# Mutating a nanobody against a Lachnospiraceae isoleucine patch protein

The nanobody covered a patch of short strands and loops, with exposed hydrophobic side chains flanked by charged ones. This surface belongs to a Lachnospiraceae protein of the isoleucine patch superfamily, annotated as a carbonic anhydrase or acetyltransferase.

Target sequence: MREPVIDKKAYIAKSADVCGDVTIGPMCSVWNHATIRGDRDSITIGEGSNIQDNAVVHEEKGLPVTIGKYVTVGHSAIVHGSFVDDYTLIGMHATIMNGCHIGKNCIIGAGALVTENTVIPDDSLVLGMPAKVVKKVSDEQKAHFKENAMRYVQEAMELLED

Starting nanobody: EVQLVESGGGLVQPGGSLRLSCAASGSISNILFMAWYRQAPGKGRELVAGIWAKGHAIYADSVKGRFTISRDNAKNTLYLQMNSLRPEDTAVYYCAFAPPNRRAPRLYYYWGQGTLVTVSS

Predicted complex (target, then binder):
Amino acid sequence: MREPVIDKKAYIAKSADVCGDVTIGPMCSVWNHATIRGDRDSITIGEGSNIQDNAVVHEEKGLPVTIGKYVTVGHSAIVHGSFVDDYTLIGMHATIMNGCHIGKNCIIGAGALVTENTVIPDDSLVLGMPAKVVKKVSDEQKAHFKENAMRYVQEAMELLED
Amino acid sequence: EVQLVESGGGLVQPGGSLRLSCAASGSISNILFMAWYRQAPGKGRELVAGIWAKGHAIYADSVKGRFTISRDNAKNTLYLQMNSLRPEDTAVYYCAFAPPNRRAPRLYYYWGQGTLVTVSS
Repeated sequence: MREPVIDKKAYIAKSADVCGDVTIGPMCSVWNHATIRGDRDSITIGEGSNIQDNAVVHEEKGLPVTIGKYVTVGHSAIVHGSFVDDYTLIGMHATIMNGCHIGKNCIIGAGALVTENTVIPDDSLVLGMPAKVVKKVSDEQKAHFKENAMRYVQEAMELLED
Repeated sequence: EVQLVESGGGLVQPGGSLRLSCAASGSISNILFMAWYRQAPGKGRELVAGIWAKGHAIYADSVKGRFTISRDNAKNTLYLQMNSLRPEDTAVYYCAFAPPNRRAPRLYYYWGQGTLVTVSS
């Protein structure tokens, strides 16, 4: 099992567990009790993304996790064996199952279950169990969630300076 | 430097078939994910199909059962077999390769220039 490659400008909370073939880019933050385990394939987390408290990121052989830049993985969310493009928000307690491709600027609602092999187009608001695209994300929502991601970047940078 | 070149587009009647190819020039190894995107006039670019290195494939709902994605890892070549084509499939089709780059933050590092598919009666 490879050792994680973590950018020096990434904040990893003491209680988080990051192990295996995991690459974490600059300005990322991984919060309390999050688990990121790359023991069957690989996990890549792009610049400025935040993996919040108790979230789980895990993959499957042949289905690596790729998380883009400025992605929010909310509290207790699960991202498993899937591809999550830039600026997407995975709401708290949502589950992304194996083989999914989540486009850019999406909002996956709290508690949503995105079932295996689901393709979510860019700019989608997704709700429910099983999850469905309910409408397009507005420009105002996109700006709001980009600001939220930047707040996590600011918090991470401040913690690293301390 | 890596360039992606799509081919196989053209004009076809509804119900017809086309096979798209995307070949990479240059040396690429360990490409995690290869995908076909399309962009219709006045619309955003959307994922049509994707395939991981071990062969797991995914499809947009609009093309499931009609399109088949495949890849040849030895040749770094991506294919899309498009059957039962509809006017709604008319678009410029692009390929995208996501190589494993432990230091790069971007998901798609390489894009092709596009190939036009027109489905018209």

Numbering is sequential along each chain, not by an antibody scheme. At the start, the binder's F33, L47, W52, I58 and Y108 lay across target L63, P64, F83, H101 and V119, while its R102 paired with target D21.

All structures and effects here are computed predictions, untested by experiment. Each design was made from, and compared with, the best one so far, called the parent.

## 1. Positions 57 and 100

A to T at position 57 (CDR2), with P to R at position 100 (CDR3), was predicted to weaken binding. Neither original residue had a steady contact and the mutant could not be placed reliably, so the contacts offered no explanation.

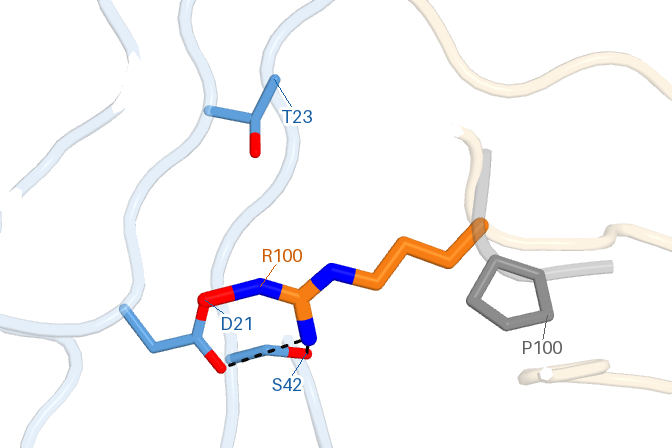
P to R at position 100 near target D21, T23 and S42, with the old side chain gray, the new one orange and target residues blue. Throughout, dashed lines are the polar contacts of just the one model drawn; the text follows the consensus of the predictions, so the two can differ.

## 2. Positions 100 and 109

With P to R at position 100 and Y to R at position 109, both in CDR3, predicted affinity rose. R100 formed a salt bridge with target D21, which proline could not offer, while position 109 still had no steady contact. The bridge plausibly helped, but design 1 also carried R100, so the accompanying mutation mattered. This became the parent.

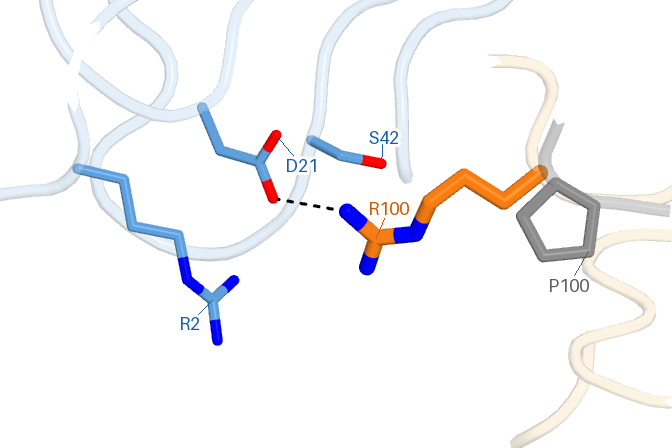
P to R at position 100, with target R2, D21 and S42.

## 3. Positions 58 and 108

I to M at position 58 (CDR2) and Y to N at position 108 (CDR3) sharply lowered predicted affinity. I58 had rested against target H101, N117 and V119, while Y108 lay on target F83 and hydrogen-bonded to H101. No reliable pose emerged, perhaps because of methionine's flexibility or the lost ring.

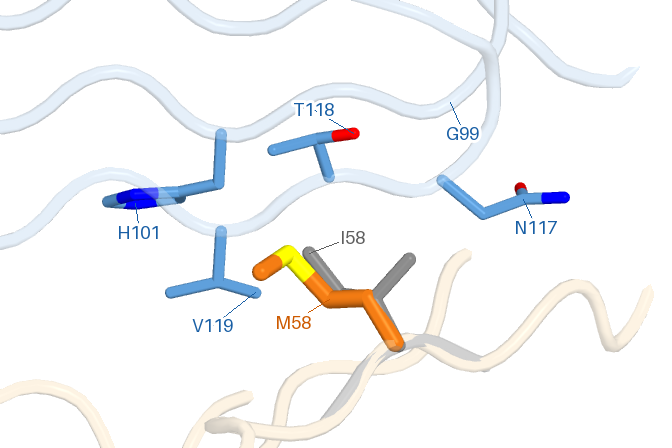
I to M at position 58, overlaid on the parent's pose, with target H101, N117 and V119.

## 4. Positions 58 and 59

Predicted affinity fell with I to L at position 58 and Y to L at position 59. L58 kept the same target partners, and position 59 still only grazed target V119, leaving the decline unexplained.

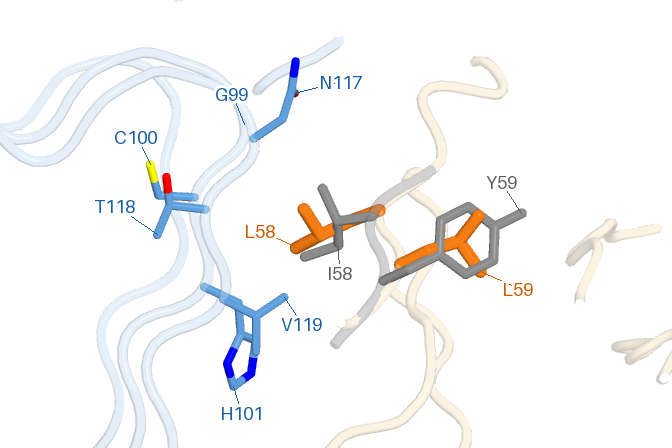
I to L at position 58 and Y to L at position 59, with target H101, N117 and V119.

## 5. Positions 59 and 107

Y to L at position 59, with L to I at position 107 (CDR3), was predicted to weaken binding greatly. L107 had nestled against target T66, I67, G68, F83 and D85. Isoleucine branches nearer the backbone and may have fitted poorly, though the pose was uncertain and Y59 changed too.

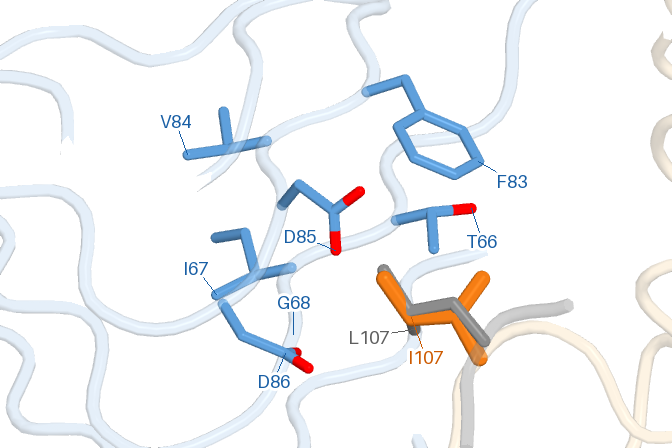
L to I at position 107, with target T66, G68, F83 and D85.

## 6. Positions 103 and 108

R to L at position 103 (CDR3) and Y to K at position 108 brought a steep fall in predicted affinity. R103 had only brushed target T23, making the loss of the ring against target F83 the likelier cause. The mutant had no dependable pose.

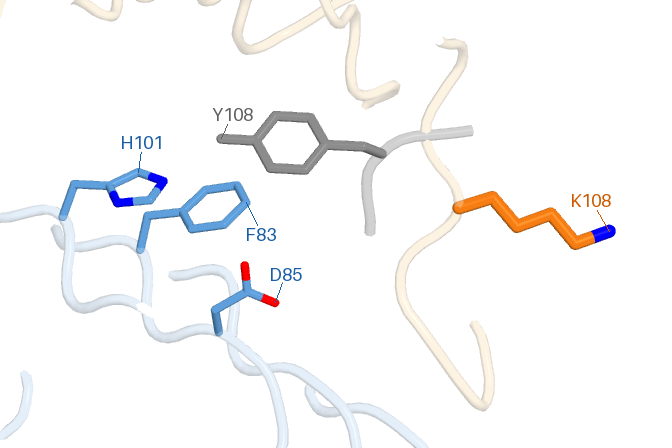
Y to K at position 108, overlaid on the parent's pose, with target F83, D85 and H101.

## 7. Positions 56 and 108

H to F at position 56 (CDR2) plus Y to W at position 108 was predicted to weaken binding. H56 had touched target L63 and hydrogen-bonded to N117, a bond phenylalanine's side chain cannot make. The nanobody adopted a different pose, with F56 on target K9, M27 and M157 and W108 just reaching target E147.

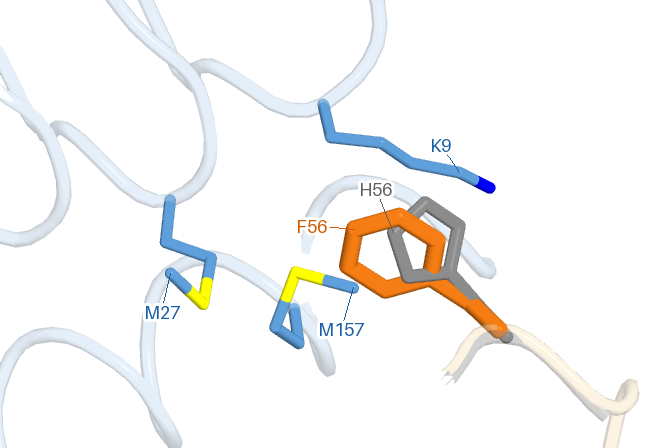
H to F at position 56, with the parent overlaid on the new pose beside target K9, M27 and M157.

## 8. Positions 54 and 100

Predicted affinity fell sharply after K to V at position 54 (CDR2) and R to V at position 100. K54 had contacted target G62 and the like-charged K61. Any relief of that repulsion was probably outweighed by losing the salt bridge to target D21, though the mutant's placement was unresolved.

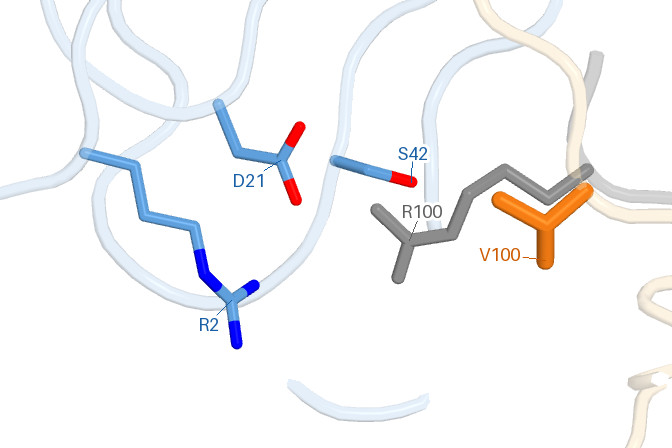
R to V at position 100, overlaid on the parent's pose, with target R2, D21 and S42.

## 9. Positions 52 and 107

W to Y at position 52 (CDR2) and L to H at position 107 were predicted to weaken binding severely. W52 had covered target L63, P64 and G99. A smaller ring there, or a polar one beside target F83, could explain why no convincing pose remained.

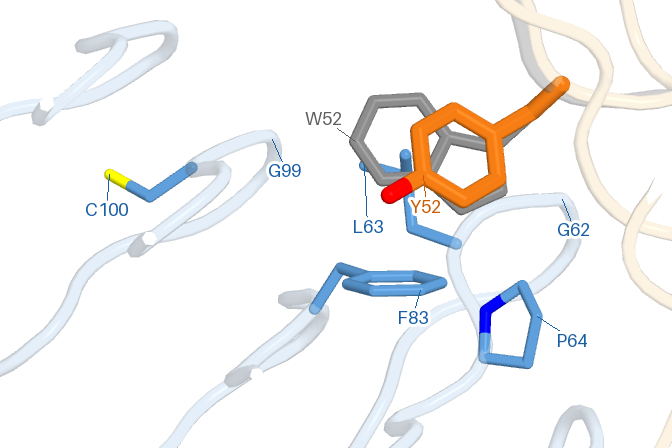
W to Y at position 52, overlaid on the parent's pose, with target L63, P64 and G99.

## 10. Positions 58 and 103

I to V at position 58 and R to A at position 103 were predicted to strengthen binding greatly. V58 stayed on target N117 and V119 but gave up H101. A103 had no steady contact, and neighbouring R102 now lay against target T23. Valine may have fitted more easily, or removing one arginine may have let the next settle. Both mutations were carried forward.

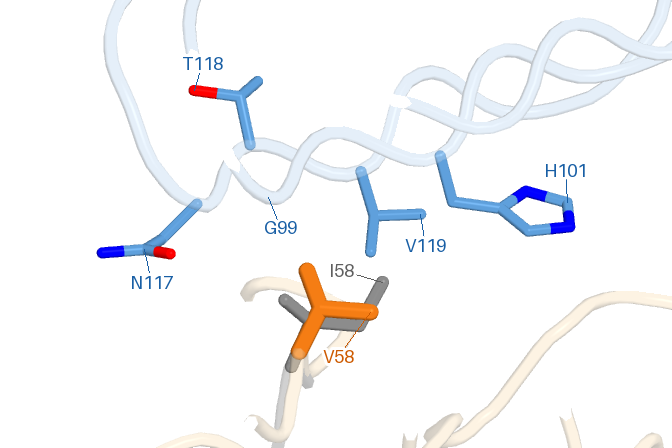
I to V at position 58, with target H101, N117 and V119.

## 11. Positions 52 and 102

With W to L at position 52 and R to Q at position 102 (CDR3), predicted affinity dropped steeply. The design lost both the broad ring over target L63 and P64 and a charge paired with target D21. Either loss might explain its lack of a reliable pose.

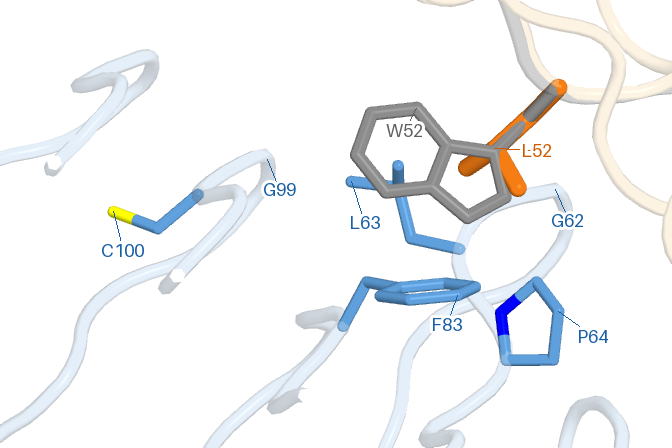
W to L at position 52, overlaid on the parent's pose, with target L63, P64 and G99.

## 12. Positions 107 and 108

L to M at position 107 and Y to D at position 108 lowered predicted affinity. Both positions left target F83: M107 had no steady contact, and D108 formed a salt bridge with target K69. That bridge and other gains, including a hydrogen bond from binder Y37 to target H101, apparently did not replace the hydrophobic packing.

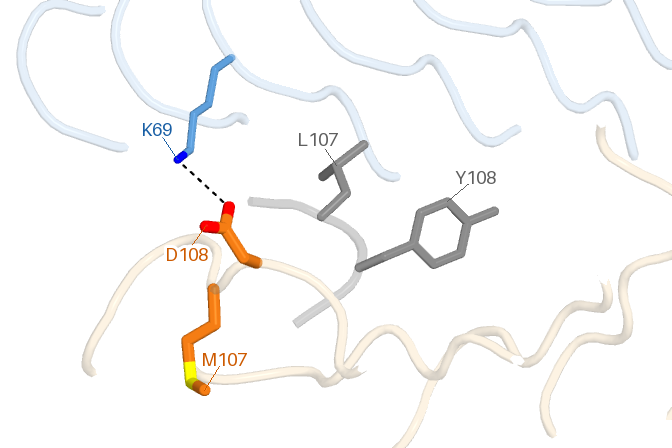
L to M at position 107 and Y to D at position 108, with the parent overlaid on the new pose beside target K69.

## 13. Positions 33 and 52

F to E at position 33 (CDR1), with W to N at position 52, was predicted to weaken binding greatly. F33 had sat against target F83 and H101. Replacing two aromatics with polar side chains probably left the hydrophobic patch poorly covered, and no trustworthy pose was found.

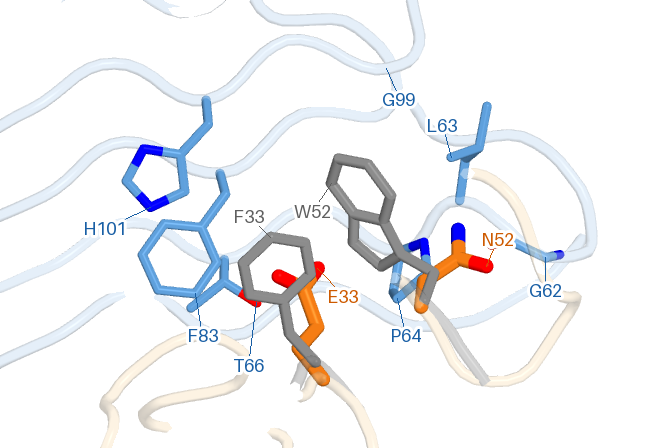
F to E at position 33 and W to N at position 52, overlaid on the parent's pose, with target L63, P64, F83 and H101.

## 14. Positions 58 and 100

Predicted affinity fell heavily with V to A at position 58 and R to H at position 100. R100 had paired with target D21 and hydrogen-bonded to T23 and T44. Histidine is shorter and mostly neutral, and alanine may have been too small to reach target V119. The pose was too uncertain to check either idea.

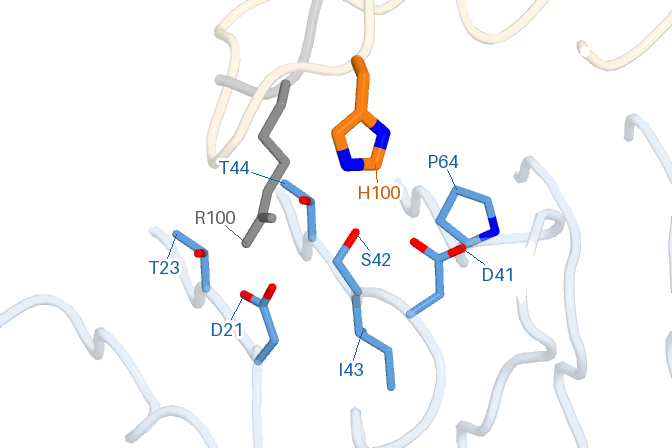
R to H at position 100, with target D21, T23 and T44.

## 15. Positions 33 and 56

F to S at position 33 and H to M at position 56 gave much weaker predicted binding. The nanobody moved, with S33 hydrogen-bonding to target Q154 and M56 lying against target K9, M157, L160 and E161. As in design 7, the move accompanied the loss of H56, suggesting that it helped anchor the original pose.

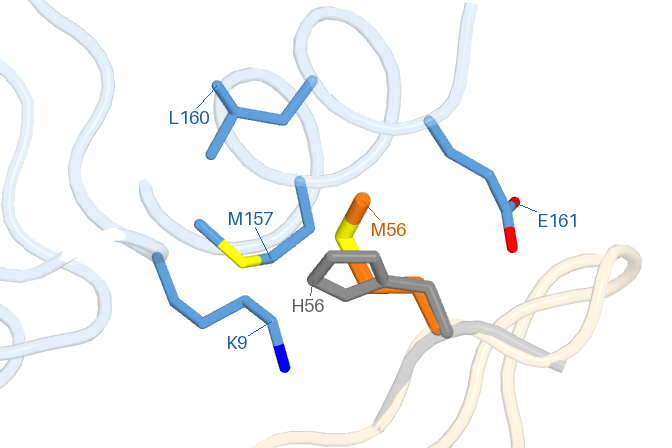
H to M at position 56, with the parent overlaid on the new pose beside target K9, M157, L160 and E161.

## 16. Positions 59 and 108

Y to N at position 59 plus Y to W at position 108 sharply reduced predicted affinity. Position 59 still only skimmed target V119. W108 spread over target T66, G68, K69 and F83, while binder L107 lost its contacts with T66, G68 and F83. The larger ring may have crowded out its neighbour.

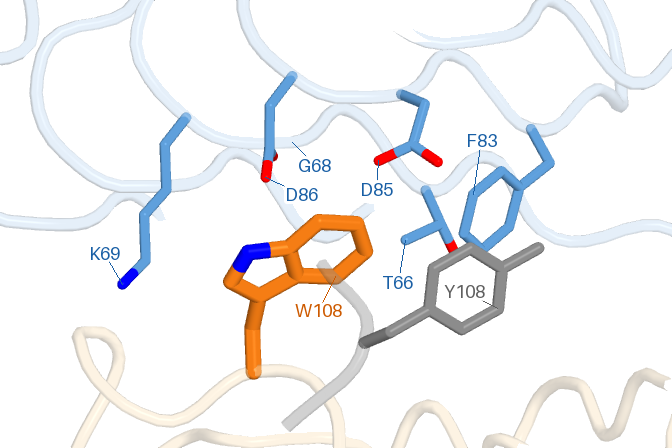
Y to W at position 108, with the parent overlaid on the new pose beside target T66, G68, K69 and F83.

## 17. Positions 54 and 104

K to S at position 54 and A to L at position 104 (CDR3) were predicted to strengthen binding. S54 kept the contact with target G62 and added a hydrogen bond to its backbone. Position 104 had no steady contact before or after, so serine seemed the likelier contributor, although it was not tested alone. Both mutations were kept.

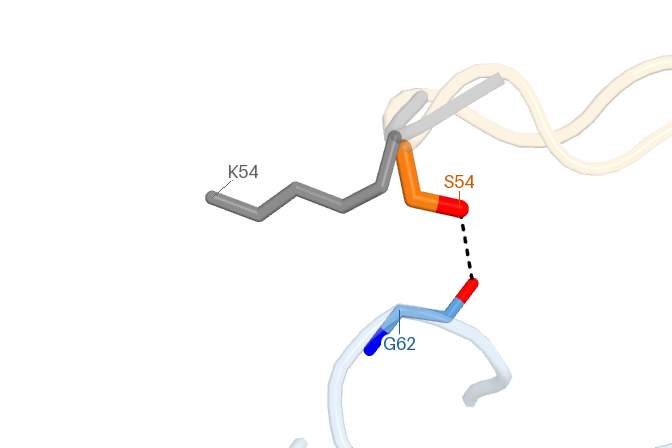
K to S at position 54, with target G62.

## The final design and what the target wants

Design 17 was the best overall, with predicted affinity far above the start. It carried the new residues S54, V58, R100, A103, L104 and R109.

Final nanobody: EVQLVESGGGLVQPGGSLRLSCAASGSISNILFMAWYRQAPGKGRELVAGIWASGHAVYADSVKGRFTISRDNAKNTLYLQMNSLRPEDTAVYYCAFAPRNRALPRLYRYWGQGTLVTVSS

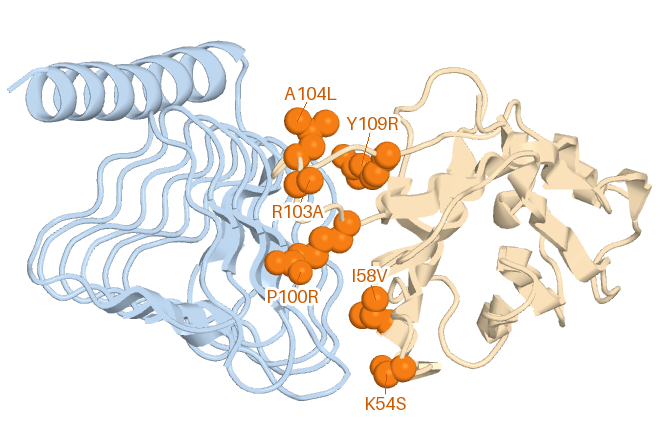
The final complex, with the target pale blue, the binder pale orange and side chains that differ from the start as orange spheres.

Mutations came in pairs, so single-position preferences are inferences. The predictions favored aromatic and hydrophobic cover from the binder: W52 on target L63 and P64, F33 on target F83 and H101, L107 on target T66 and F83, and L47 and a compact V58 on target V119. Every design replacing binder Y108 fared worse, although it was not among the final model's contacts.

Around that core, they favored arginines at binder positions 100 and 102 for target D21, despite the target's nearby R2, and hydrogen bonds from S54 and H56 to target G62 and N117, respectively. Binder R109 also paired with target D85 in the final model.

The predictions argued against shrinking the core aromatics, removing either arginine from target D21, replacing binder H56, or reshaping or crowding binder L107. Even a new salt bridge did not appear to make up for lost packing on target F83.